# A helical minibinder against the Rex repressor

The starting design was a 64-residue minibinder that laid two helices against the redox-sensing transcriptional repressor Rex of Brochothrix thermosphacta. All structures and binding effects described here were predicted by computation, not measured.

Target sequence: MFNKYPDIPKASAKRMGLYYQYVKTLENNQIDRVSSKEISKDLRIEAATVRRDLSYFGALGKKGYGYSVESLMTFFEDLFSDTHSRLMAVVGMDLLGKSLLHYPSFSAANMSVSCAFDFTDNEVGTIENGVPIYSISDFKKIIEEKQIETLLIACSGDEATQLMGKIPGTSITTILNFSAVAIHAPKTVLVRTIDFAEELQILFSLNSRVQTLASQLEKTE

Starting binder: MSPEEAERLYRISRRRLERALDNYIRARDNLGRVSPEEYRAALDEDGEAFFVYAAALQEYRRSQ

Predicted complex (target, then binder):
């Protein structure tokens, strides 16, 4: 899990990415200190849980002072730089891909987005939320250089299909596919396709049952 | 769903996520100047808009 902090419980480790992104945002806004109460309110995590989670970094917080943002950032950067977590890349820099780069929960699951790729070159050479964006033409070079293990595919189905030809010989072992198209990766690569329409159909079915129950209770039938 | 209906939902949800993402980034980058309630609302709307857009995008692509 975390090599320098082996005693962190699994539940606490899952929240570390949320804390990291939150505190990084505080640092970017030049906020020097934060209380567990403020973290609790903003992240909707109980204050006692926040205090317990952060206690694994030692005595970072002081009663009445809260936590130094600088100290927390130092510990989170140390925590995540030494963890051989799932190193990820996002492919596709339209709206879905950009949104994934801002998604706050990845670090909570021991995952880190290290780079992104753009098929159109419109975003190449920029940095989005601390993530450098490269041309897809540099895919194999950058994947090898950064030792990326996981792809988040947020491009079109045609682009995703084209990308599969670039996978052999790389460090990629897993793909999370947000495109609407089945993809055919090498046998060494596990692919999971996310179907949001199916998730909505489940939600609509559940909502219909709740509305039916509410109507029956109102009519005392 | 008709292709026309799928395209409409795609366009509407795309515009919603664009606004939600911009608003979330603004709130995040200005934590000292926005209330905790405003920050949380921006975070929640960004997450909901993302889910709705992702679903609409998949339906739109299937309709092509």
């Amino acid at each position: 899990m975390f090599n320098k902090y082996p005693d962190i419980p699994k539940a606490s480790a899952k929240r570390m990415g949320l804390y990291y992104q939150y505190v990084k945002t505080l640092e970017n806004n030049q906020i020097d200190r934060v209380s567990s109460k403020e973290i609790s309110k903003d992240l909707r995590i109980e204050a006692a849980t926040v205090r317990r989670d952060l206690s694994y970094f030692g005595a970072l917080g002081k009663k009445g002072y809260g936590y130094s943002v600088e100290s927390l950032m130092t510990f989170f950067e140390d925590l995540f730089s030494d963890t051989h977590s799932r190193l990820m890349a996002v492919v596709g820099m339209d709206l879905l891909g950009k949104s994934l780069l801002h998604y706050p929960s990845f670090s909570a699951a021991n995952m880190s987005v290290s780079c992104a790729f753009d098929f159109t070159d419109n975003e190449v050479g920029t940095i989005e939320n601390g993530v450098p964006i490269y041309s897809i033409s540099d895919f194999k070079k950058i994947i090898e250089e950064k030792q990326i293990e996981t792809l988040l595919i947020a491009c079109s189905g045609d682009e995703a299909t084209q990308l599969m030809g670039k996978i052999p010989g790389t460090s990629i072992t897993t793909i999370l596919n947000f495109s609407a198209v089945a993809i055919h990766a090498p046998k060494t690569v596990l692919v999971r396709t996310i179907d949001f329409a199916e998730e909505l159909q489940i939600l609509f079915s559940l909502n219909s049952r709740v509305q039916t129950l509410a109507s029956q209770l109102e009519k005392t039938e | 769903m008709s292709p026309e209906e799928a395209e409409r939902l795609y366009r509407i949800s795309r515009r919603r996520l664009e606004r939600a993402l911009d608003n979330y980034i603004r709130a995040r980058d200005n934590l000292g100047r926005v209330s905790p309630e405003e920050y949380r609302a921006a975070l929640d709307e960004d997450g909901e808009a993302f889910f709705v857009y992702a679903a609409a995008l998949q339906e739109y692509r299937r309709s092509q």

The binder's first helix ran past target L95, S99 and H102, with a salt bridge from R14 to target D94. The second set F50, F51 and Y53 against a hydrophobic surface formed by target L95, L96, L100, F196 and L200. Further along, binder Q58 and R61 hydrogen-bonded to the target's backbone, and R62 paired with target D195. Each subsequent design was built on, and compared with, the best so far, called the incumbent.

## The hydrophobic centre and its flanks

The sequence containing F50->Q was predicted to bind far more loosely. The phenylalanine had rested against target L96, S99 and L100, whereas the glutamine variant could not be placed reliably on the target. A polar amide was probably a poor substitute for a large nonpolar ring among these leucines.

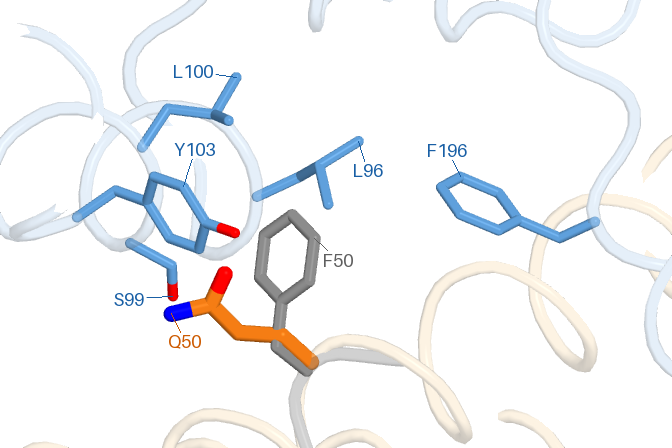
F50->Q overlaid on the earlier pose near target L96, S99 and L100, with the old side chain gray, the new one orange and target residues blue. Here and below, any dashes link polar atoms that lie close in one sampled model; a bond that most other predictions lack is treated as absent in the text.

For R28->Q with R40->Q, the computed effect on binding was negative. Binder R28 had hydrogen-bonded to target H102, which the shorter glutamine only grazed, while position 40 made no lasting contact in either form. The lost bond was the likelier cause, although the changes were not separated.

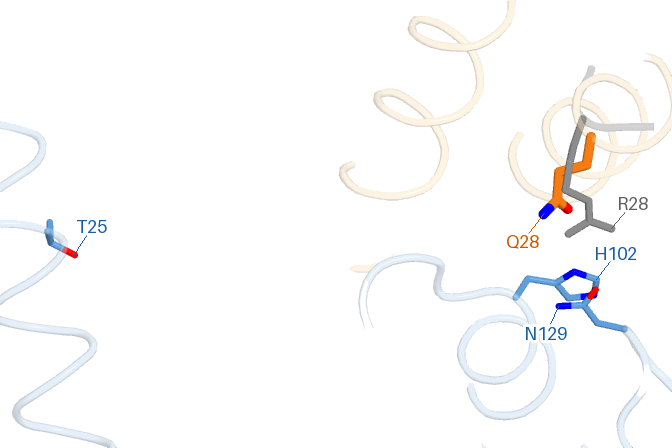
R28->Q beside target T25, H102 and N129.

With P36->Y, the modelled interaction was reinforced, and this design became the incumbent. Proline had made no stable contact from the start of the second helix. Tyrosine reached target Y22, D42 and L43, and binder L57 also settled against target L96. The large ring apparently extended the interface onto an unused patch.

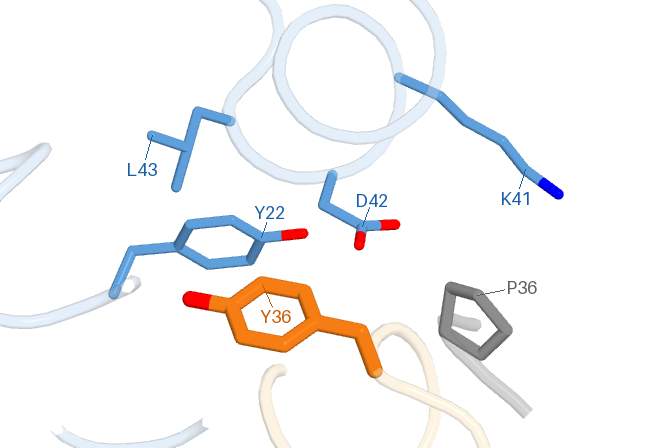
P36->Y beside target Y22, D42 and L43.

The variant combining R28->Q, N30->H and E59->F was greatly impaired in predicted binding. Binder positions 28 and 30 lost touch with target N29, as did L31. The phenylalanine added target Q201 to the existing contact with A197, but this and other new packing evidently did not compensate.

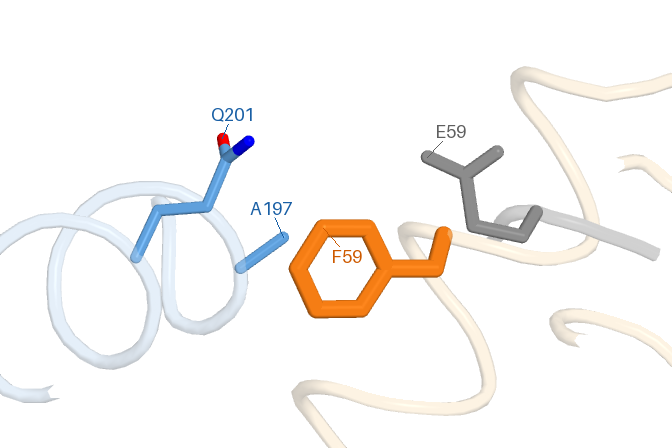
E59->F beside target A197 and Q201.

Swapping in Y36->R, L43->K and F50->L left a binder expected to be about as good as the incumbent, which was retained. R36 replaced ring packing with a hydrogen bond to target Y22 and salt bridges to E38 and D42. Binder K43 left target P104 to bond with the backbone of D42. L50 touched target S99 and Y103 but no longer L96 or L100. Polar gains may have offset lost packing.

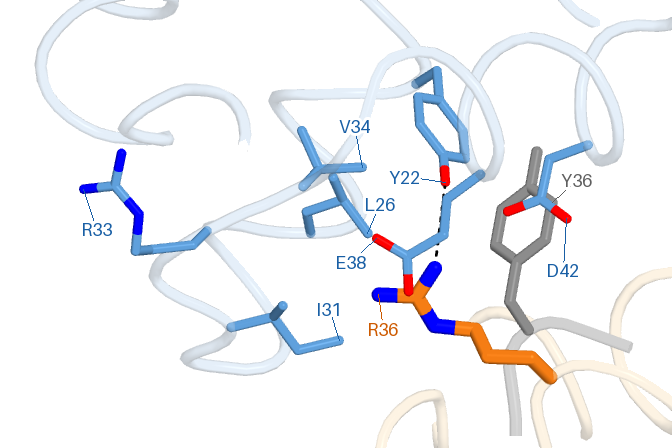
Y36->R beside target Y22, E38 and D42.

## Along the two helices

The binder carrying R14->K roughly matched the incumbent in predicted binding and was not adopted. Lysine lost the salt bridge to target D94 and only brushed L95, and binder R61 lost its bond to target C155. Those links therefore seemed dispensable here.

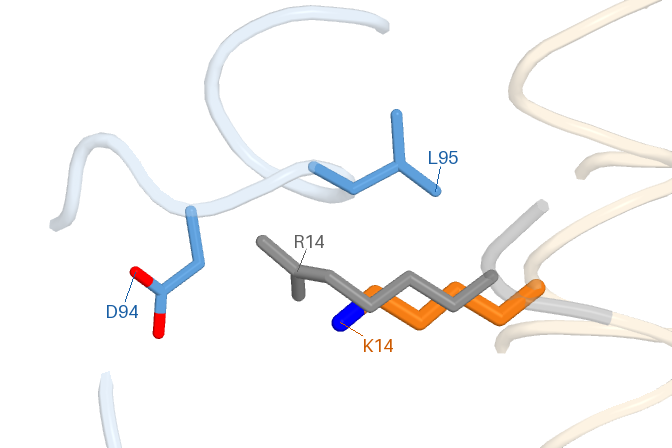
R14->K beside target D94 and L95.

The sequence containing A6->K and D46->N was predicted to bind more tightly and became the incumbent. Neither position held a steady contact before or after, so the contacts did not explain the gain. Both changes made the binder's net charge more positive, but any role for this remained conjecture.

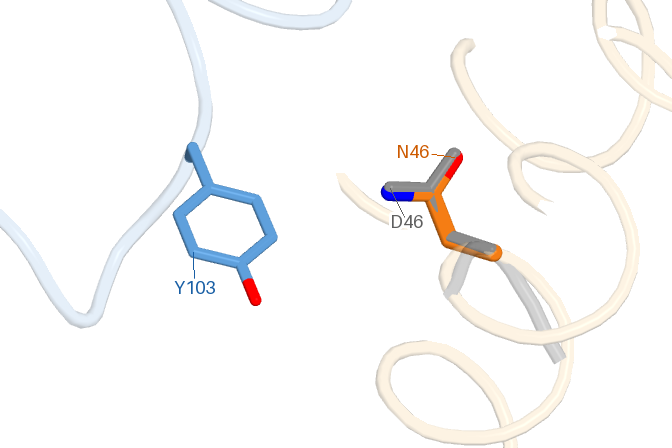
D46->N near target Y103.

The computed effect of A54->G was essentially flat, and the incumbent stood. Alanine's methyl group had lain against target F196, which glycine scarcely reached, suggesting that this small contact contributed little.

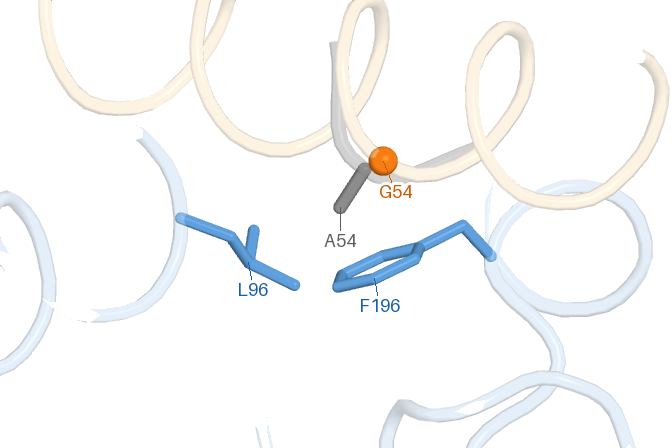
A54->G beside target L96 and F196.

With L21->S, the modelled interaction was severely undermined. Leucine had packed against target H102, and the small, polar serine made no lasting contact. Nonpolar bulk against the histidine ring probably helped seat the first helix.

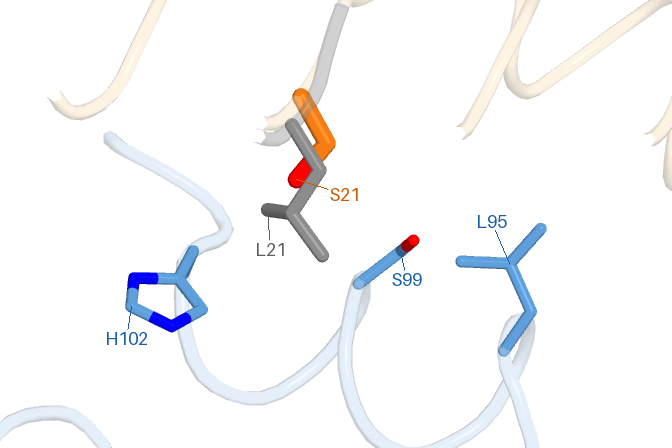
L21->S beside target L95, S99 and H102.

## The turn and the neighbouring helices

Predicted binding of the variant with K6->A and Y36->D was impaired. Position 6 remained away from the target, while aspartate gave up the tyrosine's packing on target Y22 and D42. Backbone bonds from binder R28, N30 and L31 to target N29 also disappeared. A short acid plausibly suited the neighbourhood of D42 poorly, though the reversal at position 6 may have contributed.

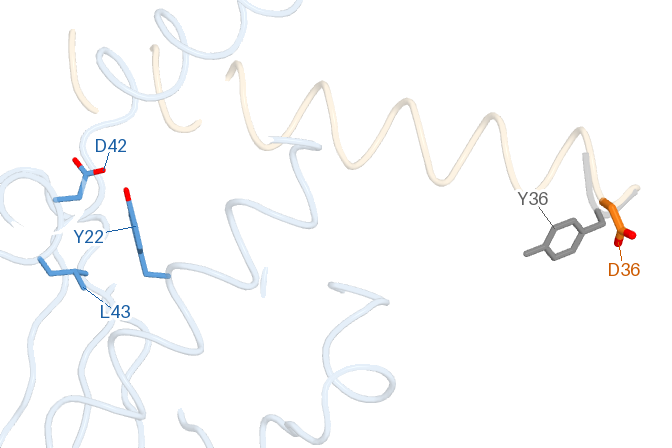
Y36->D beside target Y22, D42 and L43.

Introducing Y24->G, L31->V and R40->K left a much weaker predicted binder. Valine preserved the contacts with target T25 and N29, and position 40 stayed unengaged. Glycine removed a light touch on target H102 and P104, while binder R28 lost its bond to H102 and N30 its bond to N29. Glycine may have loosened the helix, but it was not tested alone.

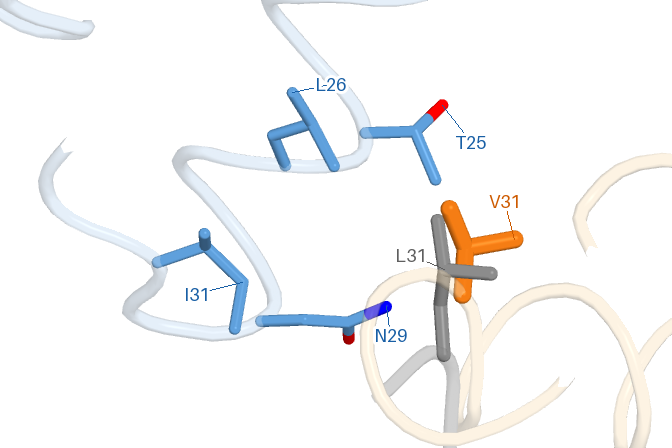
L31->V beside target T25 and N29.

The design carrying L31->P, F50->M and Q58->N fell far short of the incumbent in modelled binding. P31 still touched target N29, but the backbone bonds from the binder's turn to that residue vanished. M50 kept target L96 and S99 and gained Y103, while losing L100 and F196. N58, one carbon shorter than glutamine, bonded to the backbone of target F178 but no longer to I194 or F196. Any of these losses could have mattered.

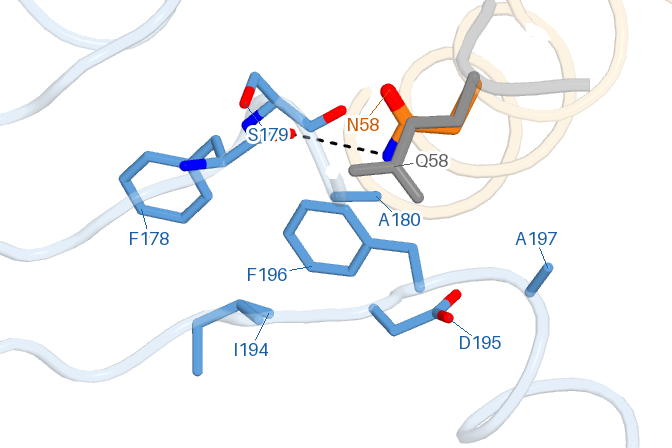
Q58->N beside target F178, A180, I194 and F196.

## The interface around target S99 and H102

The sequence containing L17->Q, A54->G and E59->A was predicted to bind more tightly and became the incumbent. Q17 kept the packing on target L95 and added a hydrogen bond to S99. G54 scarcely touched target F196, and A59 withdrew from target A197, which binder A55 now contacted. Since A54->G alone had been neutral, the new bond or the removal of glutamate offered likelier explanations, but neither was isolated.

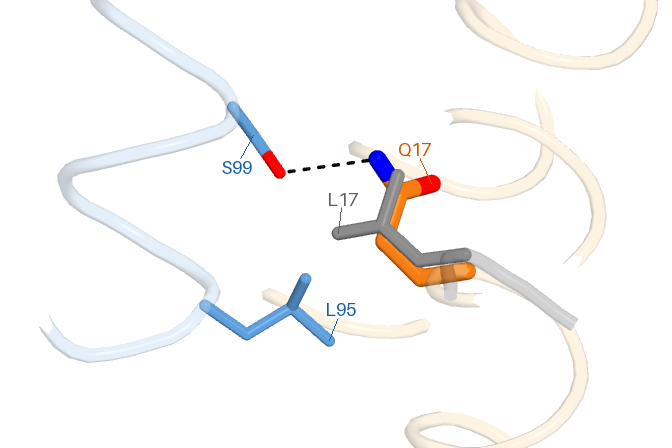
L17->Q beside target L95 and S99.

For R28->Y, the computed effect was negative. Arginine had hydrogen-bonded to target H102 and N129, with a backbone bond to N29. Tyrosine exchanged these for packing on target T25 and a bond to target N28. Together with the glutamine variants, this suggested that arginine's reach and hydrogen-bond donors were hard to replace.

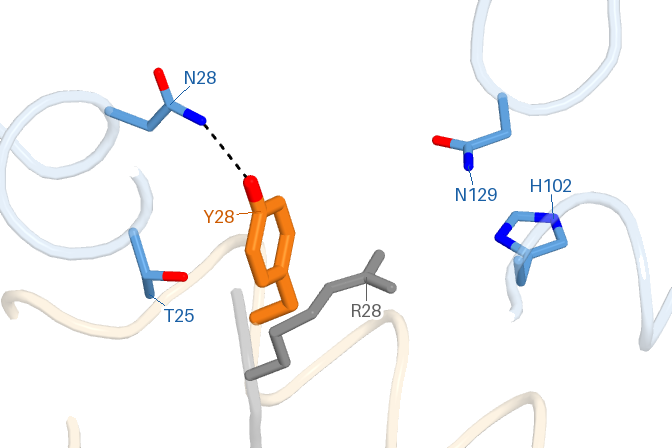
R28->Y beside target T25, N28, H102 and N129.

## The periphery

With I12->A and G47->N, the modelled interaction was largely undisturbed, and the incumbent was kept. Position 12 had no steady contact either way. Asparagine brushed target Y103 and P104, which glycine had not engaged, apparently too lightly to help.

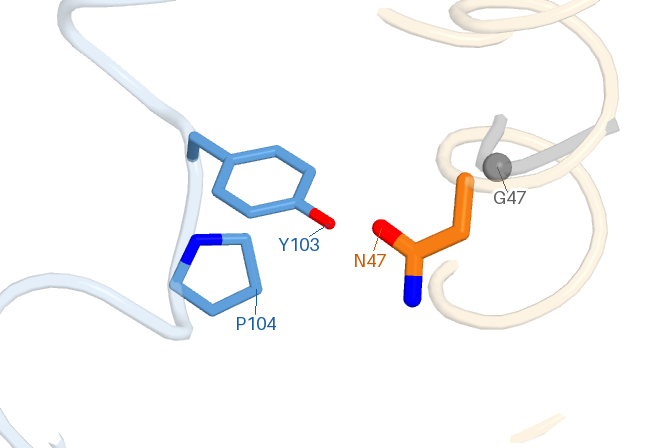
G47->N beside target Y103 and P104.

The variant with D22->S, R40->Q and E48->A was about unchanged in predicted binding and was set aside. None of these positions engaged the target steadily in either form. Binder L31 lost its contacts with target T25 and N29, with no evident net cost.

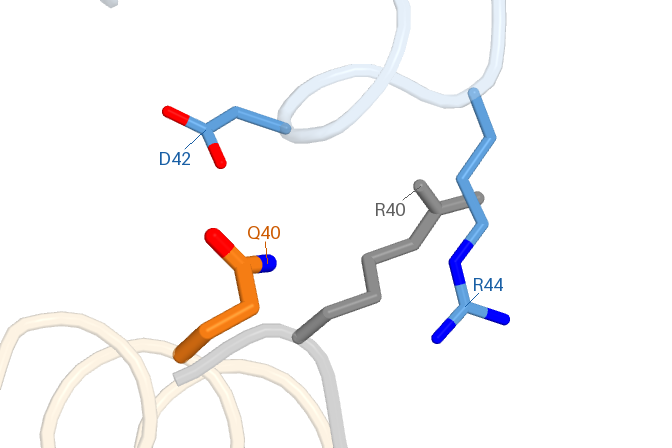
R40->Q near target D42 and R44.

Swapping in L9->A left a binder expected to be about equally good, so the incumbent stayed. Neither side chain held a contact with the target, and a new bond from binder R40 to the backbone of target D42 brought no clear benefit.

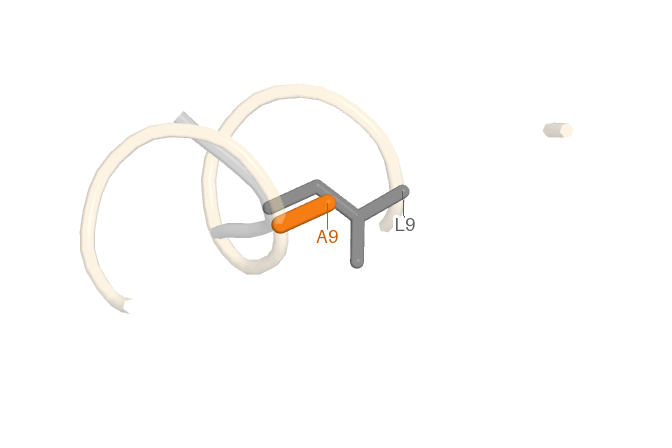
L9->A, with no target residue near enough to draw.

The binder carrying D22->S and G47->N roughly matched the incumbent in computed binding and did not replace it. Position 22 remained unengaged, and N47 again skimmed target Y103 and P104. Added packing of binder F51 on Y103 made no apparent difference.

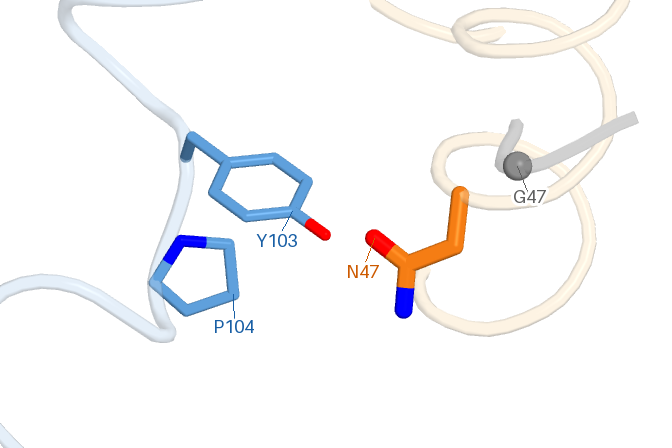
G47->N beside target Y103 and P104.

## What the target asks of a binder

The best design carried A6->K, L17->Q, P36->Y, D46->N, A54->G and E59->A. It was predicted to bind far better than the starting design, with a confidently modelled interface.

Final binder: MSPEEKERLYRISRRRQERALDNYIRARDNLGRVSYEEYRAALDENGEAFFVYGAALQAYRRSQ

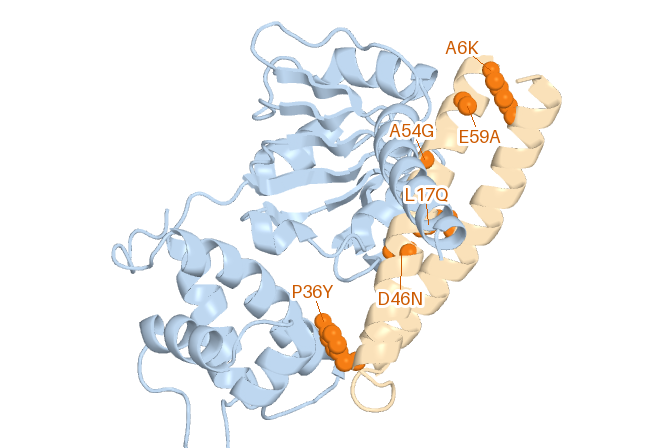
The final complex, with the target pale blue, the binder pale orange and side chains that differ from the start as orange spheres.

The predictions favoured a hydrophobic residue at binder position 50, facing target L96, S99 and L100. Phenylalanine served well, and leucine was tolerated alongside other changes. They also favoured leucine at 21 against target H102 and arginine at 28 reaching H102 and N129. Position 36 benefited from a long side chain reaching target Y22 and D42, with tyrosine helping on its own and arginine acceptable in combination.

Less directly, the models supported glutamine at 17 for bonding to target S99 and at 58 for reaching the backbone of F178, I194 and F196. Binder F51, Y53 and R62 kept contacts throughout from start to finish but were never varied, while positions 9, 14 and 54 tolerated the changes tried.

The predictions argued against glutamine at 50, serine at 21 and tyrosine at 28. Glutamine at 28, aspartate at 36, glycine at 24, proline at 31 and asparagine at 58 also warranted caution, although each was seen only in combination with other changes.